# Molecular recognition of a DUF7768 domain-containing protein by a minibinder

The target is a DUF7768 domain-containing protein from Eubacteriales.

Target sequence: MEKAFAYICTAADTAPRLLKRYCRKVYELGYVPICPKLNDGQYLALDNADEKRDFHNIARQKLGRCRMLVVCGKEISNSMSAEIGLAEKRNIICTTLDGLARIKEAGEDNAI

Starting binder sequence: MSKKTYKKLRKFEAKNVLMLLIQMGVISKKQAKKLKKIGKKYAKKPGMTFAKLYFFLKEKAKNL

Modelled complex:
Amino acid sequence: MEKAFAYICTAADTAPRLLKRYCRKVYELGYVPICPKLNDGQYLALDNADEKRDFHNIARQKLGRCRMLVVCGKEISNSMSAEIGLAEKRNIICTTLDGLARIKEAGEDNAI
Amino acid sequence: MSKKTYKKLRKFEAKNVLMLLIQMGVISKKQAKKLKKIGKKYAKKPGMTFAKLYFFLKEKAKNL
């Protein structure tokens, strides 16, 4: 059975080490993590205005192909709110990493 | 800023939990429709989290 794509929604300036940690957690939960900052951000020059625009267009395109959006971190920035709004408009599941993790933990301990 | 965004997420929490239950194959779309009102009611309760609401609605679905 194919695993669902999960879009990693984070603050704009989230450190790469933390992005990798979020992706790992989402992978461990059984989803395919989609993190444009760790992928397309490696080959696009984000200090170039055209490539920055393309990065955001690619990120929105990738979100549109995900089954869910996963909010990572404790704060929600304006850019994250825009992505959440788009996901809600397109009926893409909006959830949190903490929420998914607790569902897995409770399922594992559900014997009592 | 962040408080406003969290309120927006909380507003749609019941919808998102039901959609997740459907995606996981736990409930059908028809069951989700029947759970819509009770999901919205319980999402507002103090101390209710995304995960708690998920398991609450999963249990309610058994009685449909």
């Amino acid at each position: 059975m194919e695993k669902a794509f999960a879009y990693i929604c984070t603050a704009a300036d989230t450190a790469p080490r933390l992005l990798k940690r979020y992706c790992r957690k989402v992978y461990e939960l059984g989803y395919v993590p989609i993190c444009p900052k760790l992928n397309d951000g490696q080959y696009l020059a984000l200090d170039n205005a055209d490539e920055k625009r393309d990065f955001h267009n690619i990120a929105r395109q990738k979100l549109g192909r995900c089954r869910m959006l996963v909010v990572c971190g404790k704060e929600i920035s304006n850019s994250m709110s825009a992505e959440i709004g788009l996901a809600e408009k397109r009926n893409i599941i909006c959830t949190t990493l903490d929420g998914l993790a607790r569902i897995k933990e409770a399922g594992e301990d559900n014997a009592i | 800023m962040s408080k406003k965004t969290y309120k927006k997420l909380r507003k749609f929490e019941a919808k998102n939990v039901l959609m997740l239950l459907i995606q996981m194959g736990v409930i059908s779309k028809k069951q989700a429709k029947k759970l819509k009102k009770i999901g919205k009611k319980y999402a507002k309760k103090p101390g209710m989290t995304f995960a708690k609401l998920y398991f609450f609605l999963k249990e309610k679905a058994k009685n449909l």

Every structure and effect described here is a computed prediction, unconfirmed by experiment.

## The binder's loop and its neighbouring helices

If the binder is given K to P at position 11, it will likely bind the target far worse. Its K11, in the loop between the first two helices, has no steady target contact, yet the mutant cannot be placed reliably. Proline may restrict the backbone in a way this version of the loop cannot accommodate.

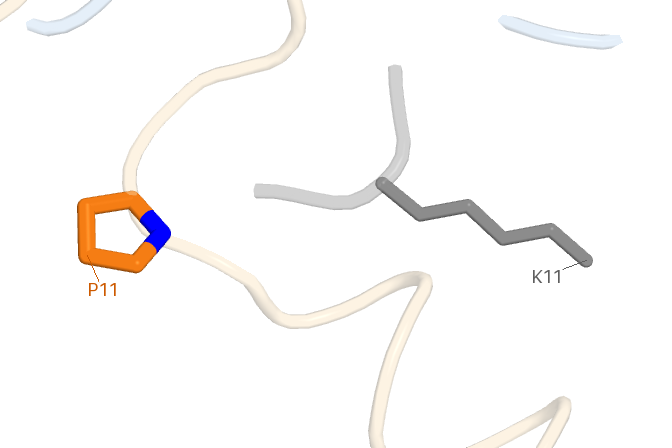
K to P at position 11, with the old side chain gray and the new one orange; target residues, blue in other close-ups, are too distant to appear. Here and below, any dashes link polar atoms that lie close in one sampled model; the discussion ignores those that don't recur across predictions.

For L to F at position 20, the predicted consequence is a large loss of binding. Binder L20, in the second helix, only grazes target Y31, M68, I93, L100 and I103. A larger ring could suit this hydrophobic patch, but the mutant finds no dependable bound position.

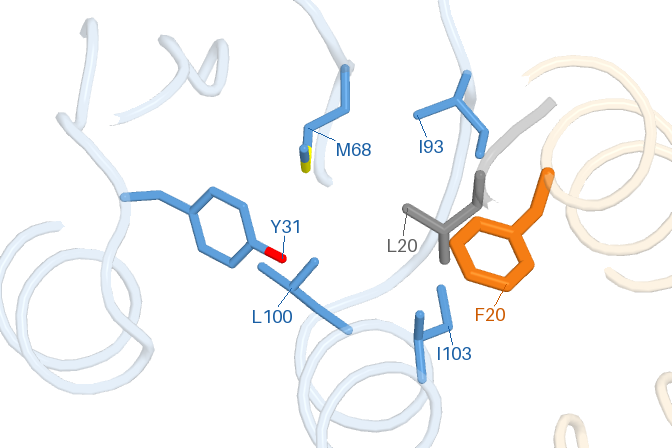
L to F at position 20, beside target Y31, M68, I93, L100 and I103.

According to the model, K to E at position 3 with A to H at position 43 increases binding. Neither helical site contacts the target steadily, before or after, although binder M24, Y54 and F55 gain packing against target E108. The effect seems indirect and cannot be assigned to either change. This mutant becomes the parent sequence, on which further changes are made.

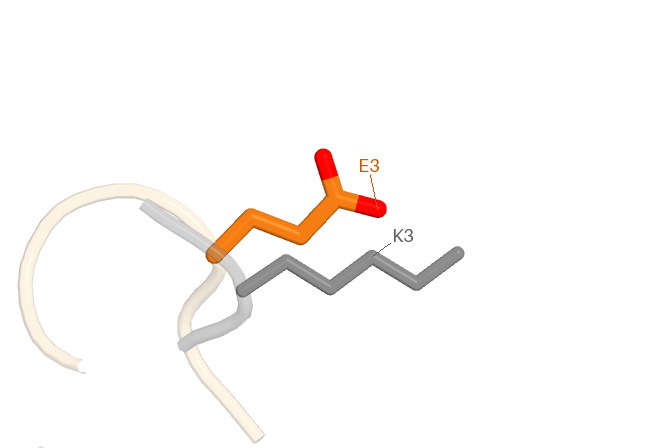
K to E at position 3, with no target residue near enough to draw.

## The polar site around target E88

Carrying K to A at position 15, the binder is predicted to be greatly impaired relative to the parent sequence. Its K15, in the second helix, hydrogen-bonds to target N91 and the backbone of target E88. Alanine's side chain cannot make these bonds, which may explain why no convincing complex emerges.

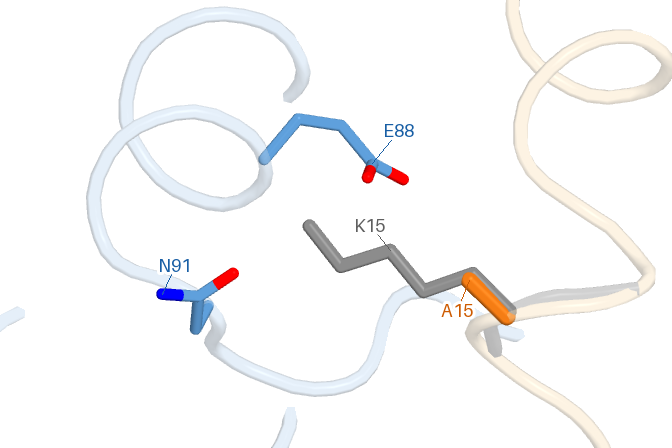
K to A at position 15, beside target E88 and N91.

The next mutant combines M to Y at position 1, N to Y at position 16 and M to Q at position 24. Predicted affinity falls sharply, and the placement is uncertain. In the parent sequence, M1 brushes target K74 and E75, M24 rests against target E108 and N110, and N16 hydrogen-bonds to target E88 and the C94 backbone. Tyrosine may be too bulky at that last site, but no change is isolated.

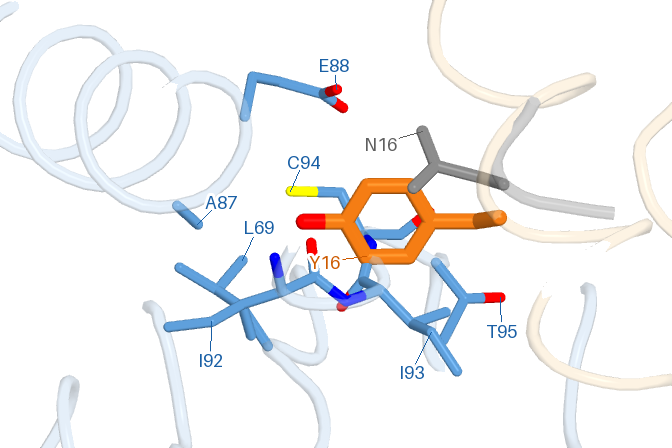
N to Y at position 16, with target residues including E88, I93 and C94.

Given E to S at position 13, the binder will likely bind much worse. Neither residue holds a steady target contact from this loop position, but the binder shifts and its L20 loses packing against target I93. The local contacts do not explain the shift.

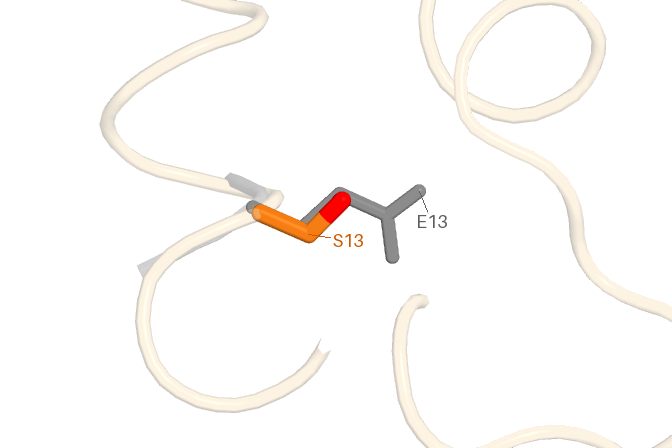
E to S at position 13, with no target residue near enough to draw.

F to V at position 12 brings a large predicted loss. Both loop residues lie against target E88, but in the mutant, binder N16 loses its hydrogen bond to that glutamate while binder M1 meets target I76. The smaller, branched valine may reshape the loop.

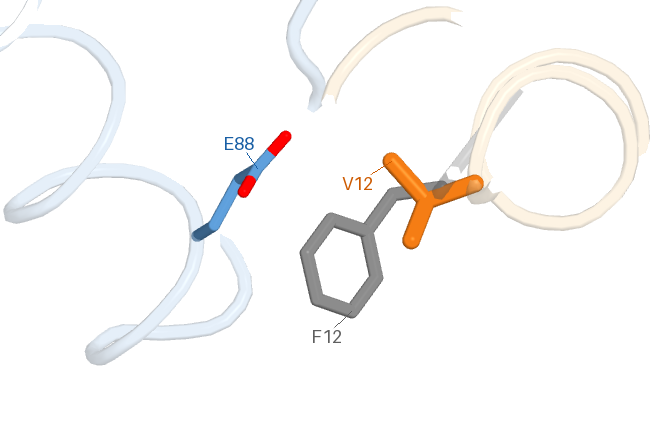
F to V at position 12, beside target E88.

In the model, combining L to F at position 9, K to P at position 11 and N to S at position 16 increases binding. The binder shifts: where its L9 touched target V71 and I84, F9 meets target I76, and P11 gives the loop new hydrophobic contact with target V71 and I76. Binder S16 keeps the bond to the target C94 backbone and packs against I93 and C94, but lacks the bond to E88. Binder E13 now sits near target E88, bringing like charges together.

All three changes enter the parent sequence. Proline, harmful alone in the starting binder, appears to depend on its surroundings.

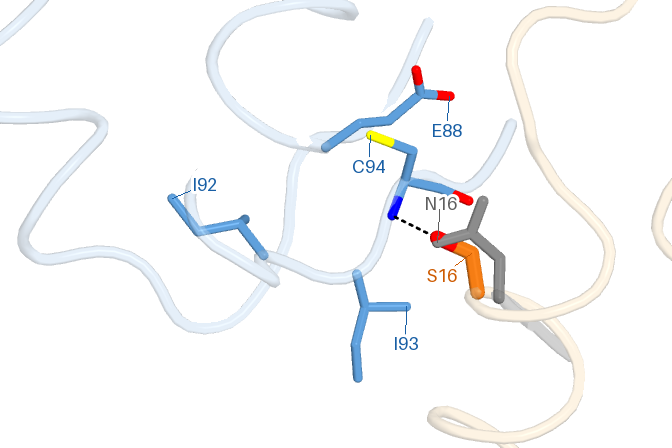
N to S at position 16, beside target E88, I92, I93 and C94.

## The hydrophobic patches around target I76 and I103

Carrying P to M at position 11, E to Y at position 13 and Y to M at position 54, the binder is expected to bind far more weakly. No reliable complex is modelled. The changes replace the proline against target V71 and I76, the glutamate near target E88, and the tyrosine that touches target I103 and hydrogen-bonds to E108. Their separate costs are unknown.

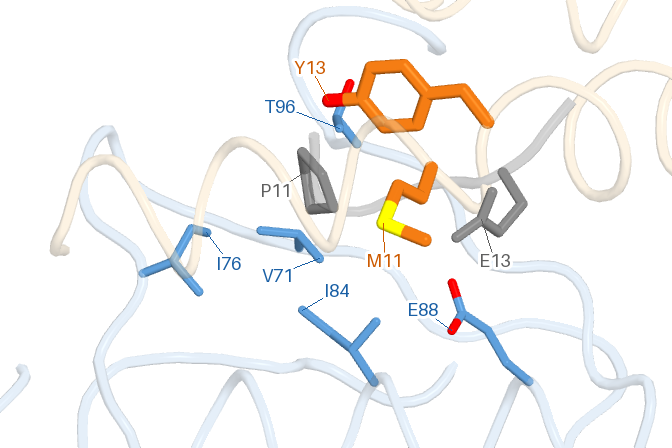
P to M at position 11 and E to Y at position 13, with target V71, I76, I84, E88 and T96.

L to F at position 20 is tried again, and predicted affinity improves. Where leucine only skimmed the surface, phenylalanine packs against target L100 and I103, and binder F12 gains contact with target C94. The binder's earlier shift may have made room for the ring. F20 joins the parent sequence.

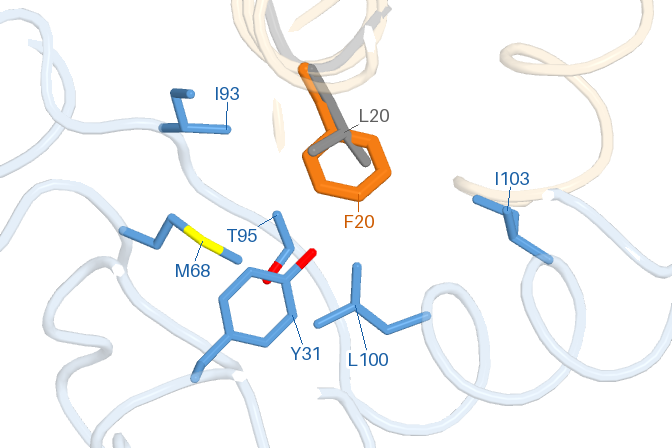
L to F at position 20, with target residues including I93, L100 and I103.

If the binder receives F to Y at positions 12 and 20 and F to Q at position 50, it will likely bind far worse. Its F12 lies against target C94, F20 against target L100 and I103, and F50 against target T95 and I103. Each replacement adds polarity at a largely nonpolar contact, a plausible reason that the mutant has no well-defined placement.

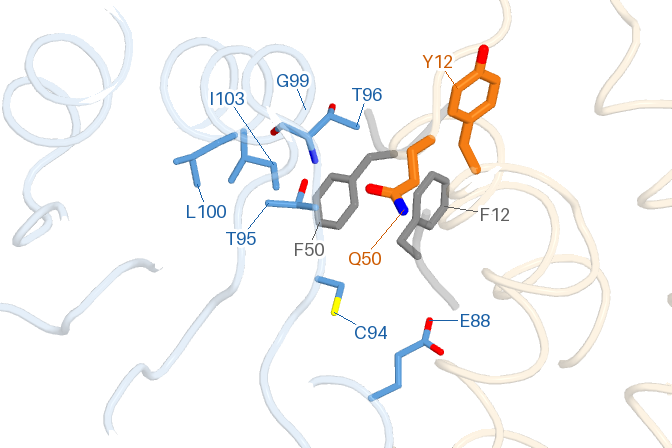
F to Q at position 50 and F to Y at position 12, with target residues including C94, T95 and I103.

For A to L at position 51, the computed result is a large loss. Binder A51, in the fourth helix, sits against target G99 and R102. Leucine probably overfills this close approach, and the bound arrangement becomes uncertain.

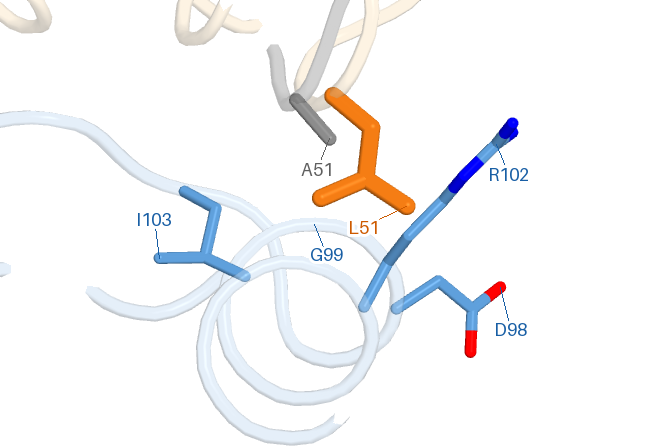
A to L at position 51, beside target D98, G99, R102 and I103.

According to the model, F to I at position 20 greatly decreases binding. The binder gives up the ring that met target L100 and I103 and cannot be positioned reliably. Isoleucine is also hydrophobic, so reach and shape seem to matter here.

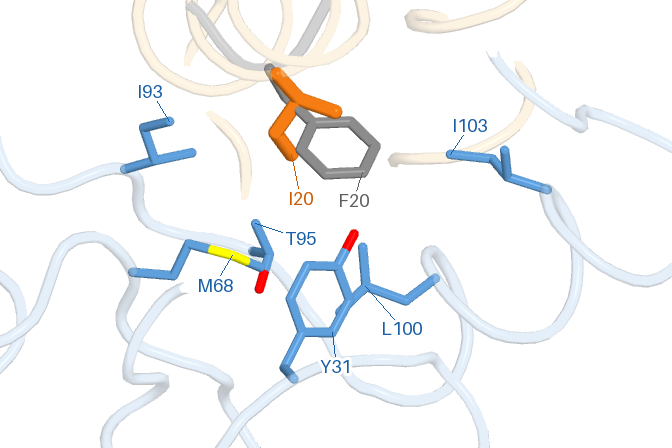
F to I at position 20, with target residues including I93, L100 and I103.

## Target E88 and the adjacent strand

Carrying E to S at position 13, the binder is now predicted to bind better than the parent sequence. Serine removes the negative charge beside target E88 and hydrogen-bonds to that residue through both side chain and backbone. Binder S16 also bonds to target E88 and binder F20 reaches target I93, although some contacts with target E108 lapse. The change is kept. It probably helps now because the rearranged loop brings position 13 within reach of the target's glutamate.

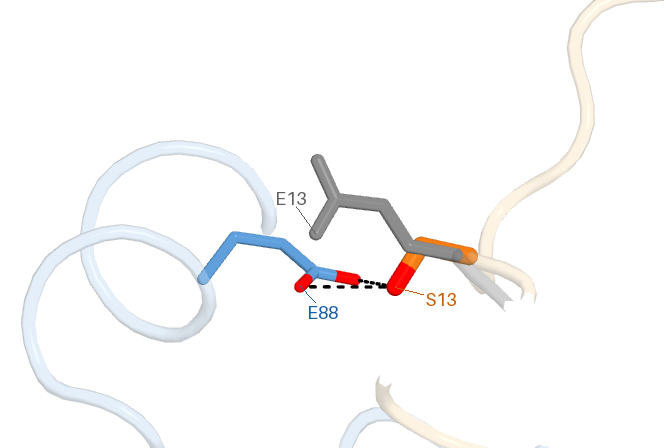
E to S at position 13, beside target E88.

With S to W at position 16, predicted affinity drops steeply. Tryptophan spreads over target V71, I84, C94 and T95 and still bonds to E88, but the bond to the C94 backbone disappears. Binder S13 also loses its bonds to target E88, and binder F9 leaves target I84. The added bulk apparently displaces more useful contacts than it supplies.

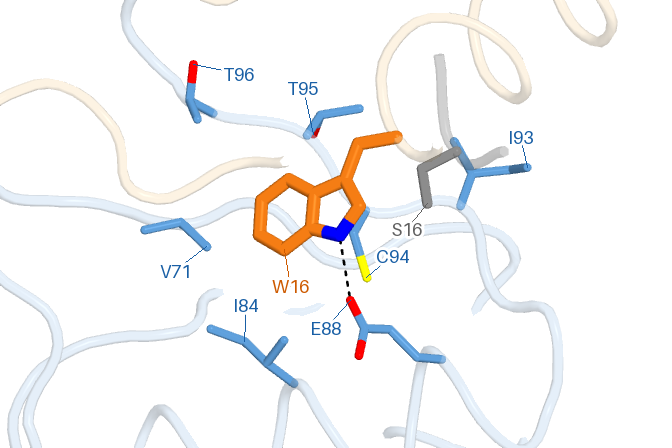
S to W at position 16, with target residues including V71, I84, E88 and C94.

Given S to Y at position 13, the binder will likely bind much worse. Serine's hydrogen bonds to target E88 give way to a glancing contact with target T96. The binder shifts, separating its P11 from target V71 and breaking the bond from its S16 to target E88. Tyrosine's hydroxyl probably lies too far from the backbone to stand in for serine's.

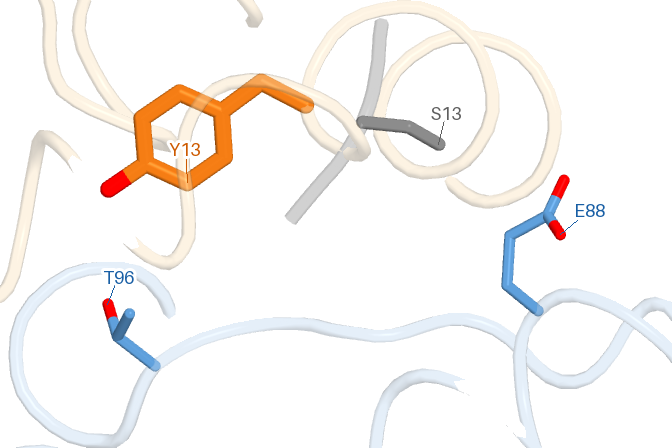
S to Y at position 13, beside target E88 and T96.

## The interface as a whole

The best design carries E3, F9, P11, S13, S16, F20 and H43, and is predicted to bind far better than the starting binder.

Final binder sequence: MSEKTYKKFRPFSAKSVLMFLIQMGVISKKQAKKLKKIGKKYHKKPGMTFAKLYFFLKEKAKNL

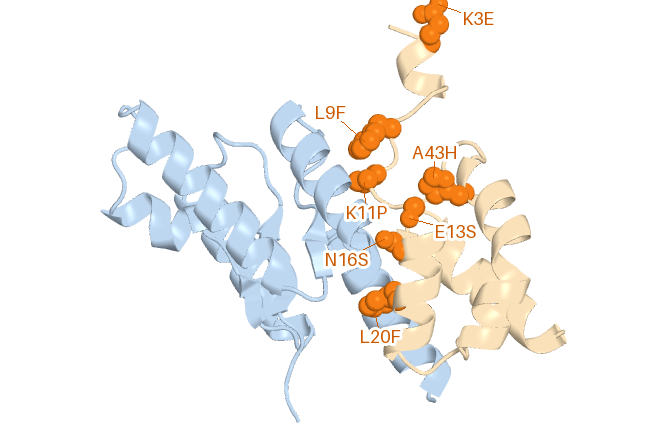
The final complex, with the target pale blue, the binder pale orange and side chains that differ from the start as orange spheres.

The predictions favor hydrophobic packing on either side of a small polar site. The binder's F9 and P11 together cover target V71, I76 and I84. Its aromatic F20, F50, Y54 and F55 surround target I103, its M19 and Q23 lie along target I93, and its small A51 fits against target G99 and R102. At the polar site, the favored binder residues are serines at positions 13 and 16 and lysine at 15, which among them hydrogen-bond to target E88, N91 and the C94 backbone.

In this arrangement, the predictions argue against bulky side chains at binder positions 13, 16 and 51, a negative charge beside target E88, removal of binder K15, an aliphatic residue at position 20, and making several aromatic contacts more polar at once. They favor the binder's P11, S13 and F20 only in context, since each is predicted to weaken binding when introduced alone before the loop is rearranged.